# Substitutions in an antibody against a Pseudomonas prophage regulatory protein

The target, a Pseudomonas prophage regulatory protein or one domain of it: MIQATTPSASTPELWTMADLARVMHRTRSGIDKLRARDPQFPKPLKDGTDRRSRIYFVRQEVEAYLSARLAEREVRA

The starting antibody Fv (heavy chain HC and light chain LC, each numbered sequentially): VH: EVQLVQSGAEVKKPGESLKISCKGSGYSFTDYSIGWVRQMPGKGLEWMGFIFLGDSETNYAPSFQGQVTISADKSISTAYLQWSSLKASDTAMYYCARVGPFFDLDDEDSWGQGTLVTVSS VL: DIQMTQSPSSLSASVGDRVTITCRASQSVMLLVAWYQQKPGKAPKLLIYAVKFLASGVPSRFSGSGSGTDFTLTISSLQPEDFATYYCQQHFSFSWTFGQGTKVEIK

Folding the sequences together gives this model.
């Protein structure tokens, strides 16, 4: 897991799958299912090309996604 | 209708074990968790931890890790909070609450009625 | 742990008053703030989630606002059924925390 040690204007904060599971209150399996069914889910960044490469998400992209989900939920209600 | 029904009030002595229950009905359990909240007499609310009913994954608040056990029996839609050895400081009201995935499912709040646990010599 | 500090701890108000309760997080919690109402002997009831969205069945006199670390619950015109204790809550960290509560009493 890569942790952003300090948020700064020049460095985006990166989140792991565990961070997503926490903030969305889902199991890791639940996050995988959501990623598979929602094409608007933020695209991950990988730190390499092999199968063991970690994936990360830009915090700001996750925040935008969550805000969009809330706006969409209000329209459907 | 979503309902969470907790087991009845308990009067116990220090050192005794206890397992209280929270039975849910009226909803699908796959993506929900059940959380436990302590409210000591005259005090505020404290999250103790939660369990995801689909895979039994648990999470504990640091101050409750090792102090209680959260478990579930999904075949009867029931979550449990358990002490192996009660202390007088465990005297409190205990609530269970259903927690859904944030930003996806319904916004309906569901809490049990509470279980009063009294531990005294 | 992320501390949630509510202000005031208690207040007295009359029916029809505008009531404002504030909550400060010790660090940023994004949109992951909820407000709960609790009456004596009853379980807490969700009022507001994601800072500003009303839970199902909650009257429009309740509103929430804020961002980052500073959050506010407002009751625009207090009704007799609104005398209760109010809690803010963050669920950004692994250890969810409530504020200490604000008791709203009849004047």
């Amino acid at each position: 897991m890569i942790q952003a040690t300090t948020p700064s204007a020049s460095t985006p904060e990166l989140w792991t799958m565990a961070d997503l599971a926490r903030v969305m209150h889902r199991t890791r399996s639940g996050i995988d299912k959501l990623r598979a069914r929602d094409p608007q889910f933020p695209k991950p960044l990988k730190d390499g090309t092999d199968r063991r490469s970690r994936i990360y998400f830009v915090r700001q992209e996750v925040e935008a996604y969550l805000s969009a989900r809330l706006a969409e939920r209000e329209v459907r209600a | 209708e979503v309902q969470l029904v907790q087991s009845g009030a308990e009067v116990k002595k220090p050192g005794e074990s206890l397992k209280i229950s929270c039975k849910g009905s009226g909803y699908s359990f796959t993506d929900y968790s059940i959380g436990w909240v302590r409210q000591m007499p005259g005090k505020g609310l404290e999250w103790m931890g939660f369990i995801f009913l689909g895979d039994s994954e648990t999470n504990y608040a640091p101050s409750f890790q090792g102090q209680v056990t959260i478990s579930a029996d999904k075949s009867i839609s029931t979550a449990y909070l358990q002490w192996s050895s009660l202390k007088a400081s465990d005297t409190a009201m205990y609530y269970c609450a259903r927690v859904g995935p944030f930003f996806d499912l319904d916004d309906e709040d569901s809490w049990g009625q509470g279980t009063l646990v009294t531990v005294s010599s | 742990d992320i501390q949630m500090t509510q202000s005031p701890s208690s207040l007295s108000a009359s029916v029809g008053d505008r009531v404002t309760i504030t909550c400060r997080a010790s660090q940023s919690v994004m949109l992951l703030v909820a407000w709960y109402q609790q009456k004596p002997g009853k379980a807490p009831k969700l009022l507001i989630y994601a800072v500003k969205f009303l839970a199902s069945g909650v009257p429009s006199r309740f509103s929430g606002s804020g961002s980052g670390t500073d959050f506010t619950l407002t009751i625009s015109s207090l009704q007799p059924e609104d005398f209760a204790t109010y809690y803010c809550q963050q669920h950004f960290s692994f250890s969810w925390t409530f504020g200490q509560g604000t008791k709203v009493e009849i004047k």

Every structure here was computed, and every binding outcome was inferred from those structures rather than measured.

## Step 1: HC Asp55Asn + LC Phe94Tyr

Of the starting design and this variant, the better predicted binder was the variant. LC Tyr94, in CDR-L3, lay against target Arg22 as phenylalanine had, while HC position 55, in CDR-H2, still only grazed target Thr27. Elsewhere, LC Tyr49 gained packing with target Arg73, and HC Asp104 lost its salt bridge to target Arg69. These contacts did not clearly explain the gain. The variant became the parent sequence.

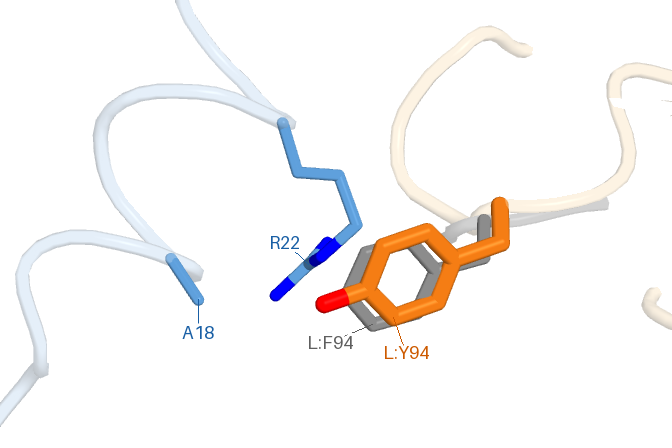
LC Phe94Tyr beside target Ala18 and Arg22, with the old side chain gray, the new one orange and target residues blue. The close-ups each come from a single predicted structure, whose polar contacts are dashed; the text goes by what most predictions agree on, which may be fewer bonds.

## Step 2: HC Phe102Leu + LC Trp96His

The predicted effect of this change was a far looser hold on the target. HC Leu102, in CDR-H3, kept the backbone hydrogen bond with target Met24 but lost the packing against target His25. The smaller LC His96 also scarcely reached that histidine, so stripping two large aromatic neighbors from it probably caused the drop.

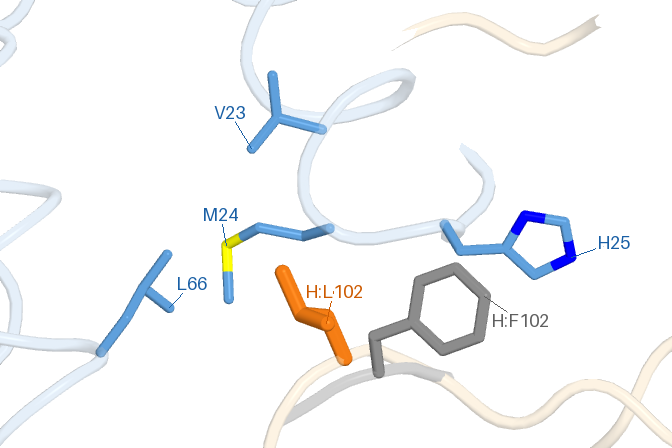
HC Phe102Leu with target Val23, Met24, His25 and Leu66.

## Step 3: HC Phe50Tyr + LC Ser56Ala + LC Tyr94Ile

This variant was predicted to bind far worse than the parent sequence. Previously, HC Phe50 had rested against target His25 and LC Tyr94 against target Arg22, while LC Ser56 had no consistent contact. No reliable bound structure emerged, leaving the new contacts unknown.

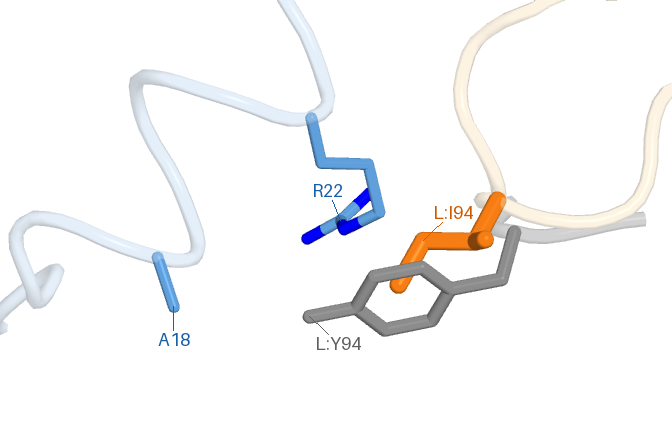
LC Tyr94Ile, overlaid on the earlier pose, near target Ala18 and Arg22.

## Step 4: HC Asp31Leu + HC Phe103Tyr + LC Phe92Glu

For predicted binding, these substitutions were strongly detrimental. HC Asp31 had lacked a steady partner, but HC Phe103 had covered target Met24, Leu66 and Leu70, and LC Phe92 had met target Trp15 and Val23. Adding a hydroxyl and a charge to these greasy patches may have been costly, though the variant could not be placed confidently.

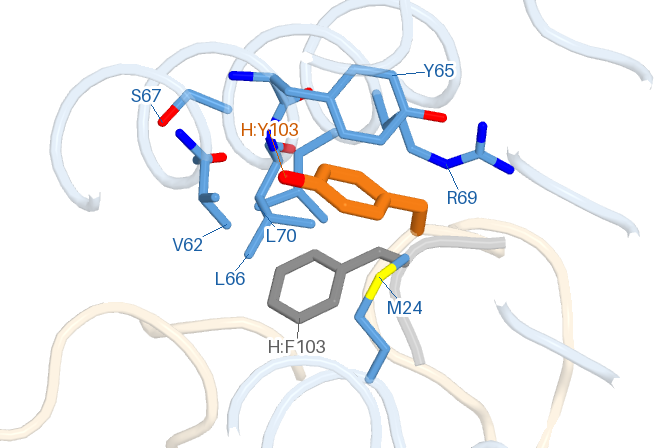
HC Phe103Tyr, overlaid on the earlier pose, among target Met24, Leu66 and Leu70.

## Step 5: HC Pro101Tyr + HC Phe102Tyr

With this pair, expected affinity decreased sharply. HC Pro101 had leaned on target Arg26, and HC Phe102 on target Met24 and His25. The new pose was uncertain, but losing the rigid proline could have reshaped CDR-H3.

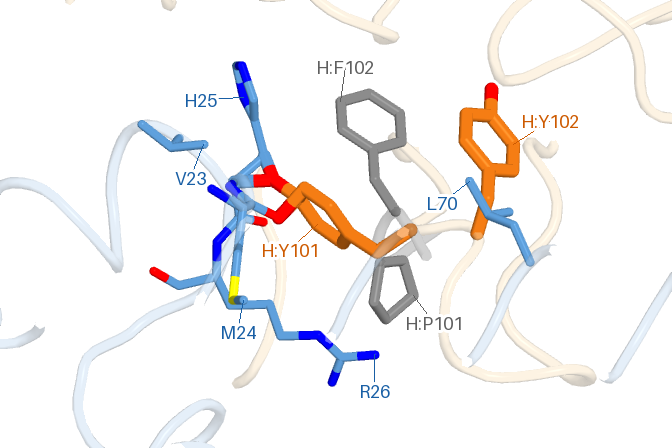
HC Pro101Tyr + HC Phe102Tyr with target Met24, His25 and Arg26.

## Step 6: HC Leu105Phe + LC Ser93Asp

Between the parent sequence and this variant, neither was the better predicted binder. HC Leu105 had contacted target Arg73 and Arg76, whereas phenylalanine only brushed the former. LC Asp93, like serine, hardly reached target Arg22. HC Asp104 gained salt bridges to target Arg37 and Arg69, perhaps offsetting lost backbone hydrogen bonds to target Arg73. The parent sequence was retained.

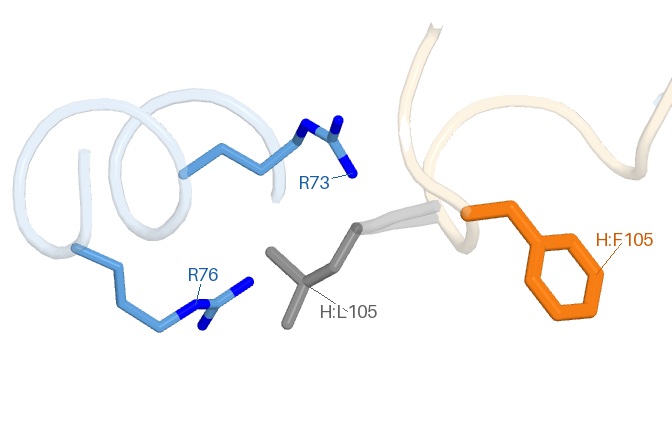
HC Leu105Phe with target Arg73 and Arg76.

## Step 7: LC Phe53Trp + LC Phe92His

This change left the modelled grip much looser. LC Phe53, in CDR-L2, had lain against target Leu70 and Glu74, and LC Phe92 against target Trp15 and Val23. Extra bulk at the first site or polarity at the second might have hurt, but there was no dependable pose to check.

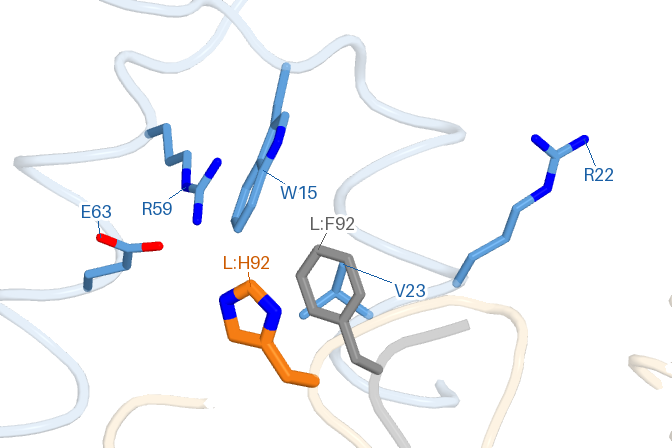
LC Phe92His with target Trp15, Arg22 and Val23.

## Step 8: HC Val99Tyr + HC Asp104Gln + HC Leu105Ser

The variant bound far worse in the predictions, with no trustworthy pose. HC Val99 had touched target His25, HC Asp104 had paired with target Arg26, and HC Leu105 had rested on target Arg73 and Arg76. Crowding, lost charge and lost packing were all plausible causes.

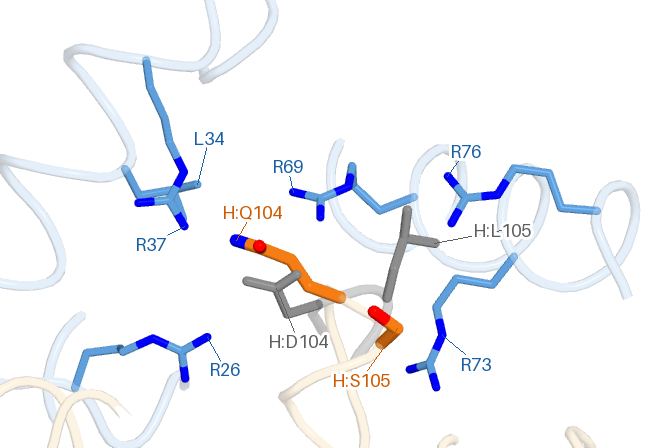
HC Asp104Gln + HC Leu105Ser with target Arg26, Arg73 and Arg76.

## Step 9: HC Ser33Arg + HC Asp104Asn

For computed binding, this pair was highly detrimental. HC Ser33, in CDR-H1, had hydrogen-bonded to target His25, where arginine may not have fitted. Neutral HC Asn104 could not preserve the salt bridge to target Arg26. Without a credible pose, either explanation remained tentative.

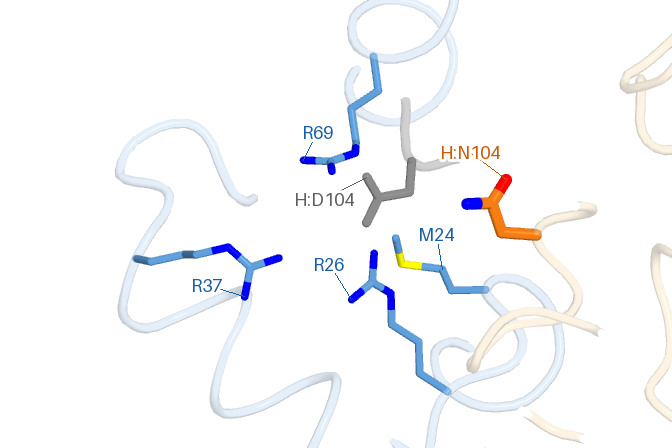
HC Asp104Asn, overlaid on the earlier pose, near target Arg26, Arg37 and Arg69.

## Step 10: HC Pro101Tyr + HC Phe102Trp + LC Trp96Asp

After these substitutions, predicted affinity fell steeply. The original residues had together gripped target Met24, His25 and Arg26. Enlarging two and swapping the third for a small acid plausibly spoiled that fit, although the new arrangement was unresolved.

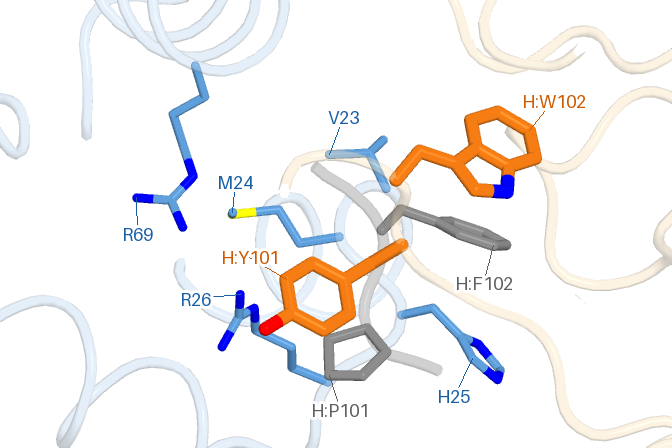
HC Pro101Tyr + HC Phe102Trp, overlaid on the earlier pose, beside target Met24, His25 and Arg26.

## Step 11: HC Leu105Tyr + LC Leu32Val

Of the parent sequence and this variant, the parent was by far the better predicted binder. LC Leu32, in CDR-L1, had touched target Val23, which valine might not reach. HC position 105, beside target Arg73 and Arg76, had accepted a ring in step 6, but with no reliable pose, tyrosine could not be cleared of blame.

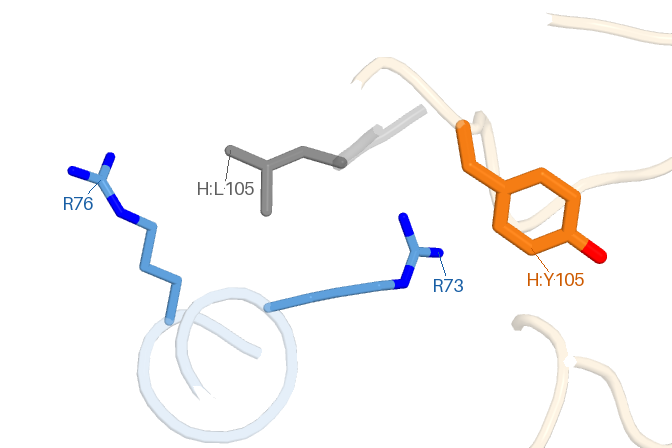
HC Leu105Tyr, overlaid on the earlier pose, near target Arg73 and Arg76.

## Step 12: HC Pro101Tyr + HC Asp104Tyr + HC Leu105Gln

The computed effect of this change was a much weaker hold. It replaced the proline and the acid that had engaged target Arg26, plus the leucine against target Arg73 and Arg76. No convincing complex emerged, possibly because CDR-H3 no longer matched this positively charged surface.

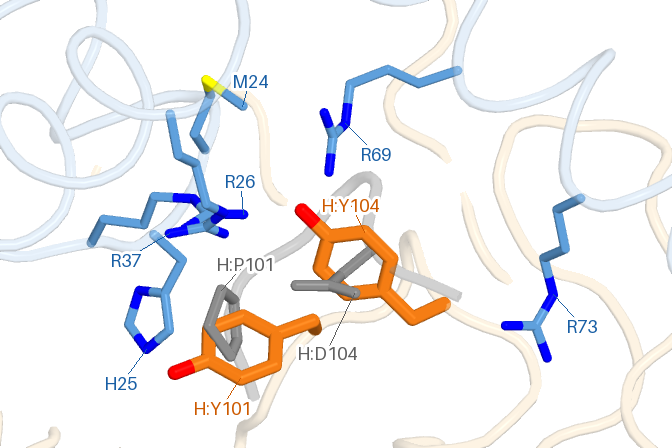
HC Asp104Tyr + HC Pro101Tyr, overlaid on the earlier pose, near target Arg26, Arg37 and Arg69.

## Step 13: HC Phe50Ile + LC Tyr49Ser + LC Ser93Arg

This variant was expected to bind far worse. It removed the HC Phe50 ring from target His25, and the framework residue LC Tyr49, which had hydrogen-bonded to target Arg73. LC Arg93 might also have repelled nearby target Arg22, but the pose was too uncertain to tell.

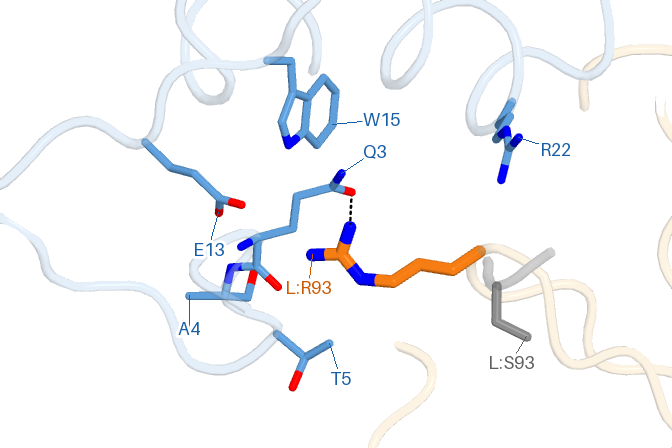
LC Ser93Arg with target Glu13, Trp15 and Arg22.

## Step 14: HC Gly54Glu + LC Met30Ile + LC Leu31Phe

For predicted binding, these substitutions were beneficial. Where glycine had made no steady contact, HC Glu54 in CDR-H2 hydrogen-bonded to target Thr27 and Ser29 and formed a salt bridge with target Lys33. In CDR-L1, LC Phe31 settled against target Leu66 and Leu70, where leucine had only skimmed the helix. HC Phe102 also gained a backbone hydrogen bond to target Arg26.

In exchange, LC Ile30 kept target Glu63 but lost target Trp15 and Arg59, and HC Leu105 lost its backbone hydrogen bond to target Arg73. The new polar and hydrophobic contacts presumably outweighed these losses. All three substitutions entered the parent sequence.

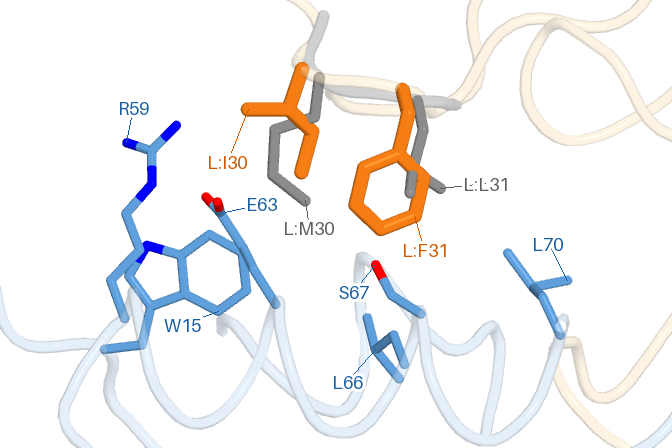
LC Met30Ile + LC Leu31Phe with target Trp15, Glu63, Leu66 and Leu70.

## Step 15: HC Phe102Leu + HC Phe103Trp + LC Leu32Phe

With these substitutions, predicted affinity decreased relative to the new parent sequence. HC Trp103 reached target Leu34 and Tyr65 but left target Met24 and Leu70, while LC Phe32 added target Leu66. HC Leu102 lost its backbone hydrogen bonds and its contact with target His25, which the added packing apparently could not repay.

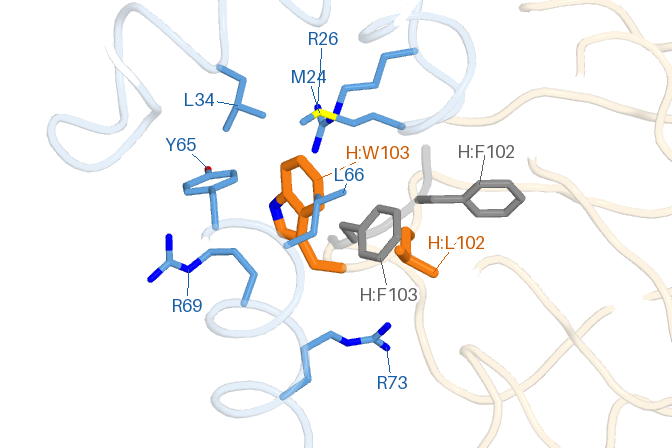
HC Phe103Trp + HC Phe102Leu with target Met24, Leu34, Tyr65 and Leu66.

## Step 16: HC Glu54Gln + HC Phe102Ile + LC Leu32Trp

Of the parent sequence and this variant, the better predicted binder was the parent. HC Gln54 kept its hydrogen bonds but lost the salt bridge to target Lys33. HC Ile102 no longer met target His25, and HC Phe103 lost its backbone hydrogen bond to target Arg69. LC Trp32 added packing with target Trp15 and Leu66 and a hydrogen bond to the target Val23 backbone, seemingly too little to compensate.

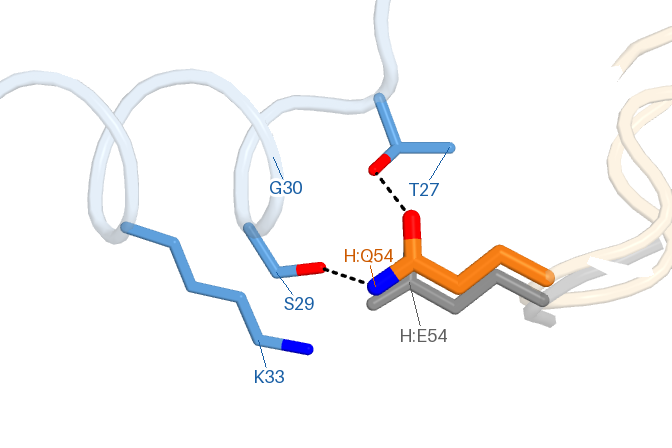
HC Glu54Gln with target Thr27, Ser29 and Lys33.

## The resulting design

The best design overall came from step 14: VH: EVQLVQSGAEVKKPGESLKISCKGSGYSFTDYSIGWVRQMPGKGLEWMGFIFLENSETNYAPSFQGQVTISADKSISTAYLQWSSLKASDTAMYYCARVGPFFDLDDEDSWGQGTLVTVSS VL: DIQMTQSPSSLSASVGDRVTITCRASQSVIFLVAWYQQKPGKAPKLLIYAVKFLASGVPSRFSGSGSGTDFTLTISSLQPEDFATYYCQQHFSYSWTFGQGTKVEIK

It carried HC Gly54Glu + HC Asp55Asn + LC Met30Ile + LC Leu31Phe + LC Phe94Tyr. It was predicted to bind better than the starting design, with moderate confidence in the interface.

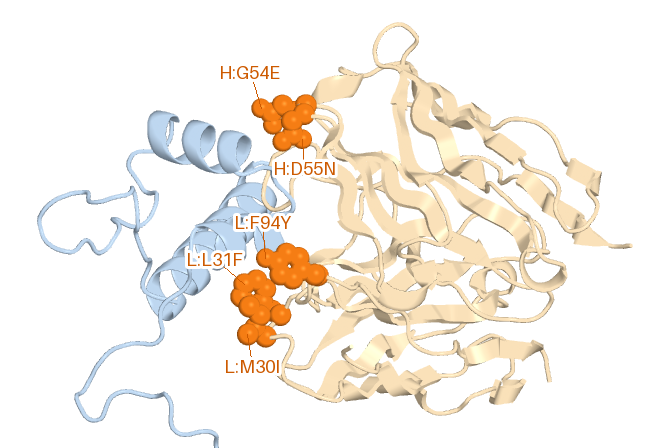
The final complex, with the target pale blue, the binder pale orange and side chains that differ from the start as orange spheres.

## What this target wants from a binder

The predictions favored an aromatic enclosure for target His25, built from HC Phe50, Phe52 and Phe102 and LC Trp96, with the smaller HC Ser33 and Val99 alongside. They favored hydrophobic rings over target Leu66 and Leu70, supplied by HC Phe103 and LC Phe31, and an aromatic LC position 94 against target Arg22. Acids suited the basic patches, with HC Asp104 facing target Arg26 and HC Glu54 facing target Lys33.

Because substitutions always came in groups, no single residue's effect was isolated. Still, every variant that replaced HC Pro101, Phe102, Phe103 or Asp104, or LC Leu32, Phe92 or Trp96, was predicted to bind worse, even when one ring replaced another. The predictions therefore favored adding contacts at the rim, from CDR-H2 and CDR-L1, while avoiding lost rings, lost acids or extra bulk in the core.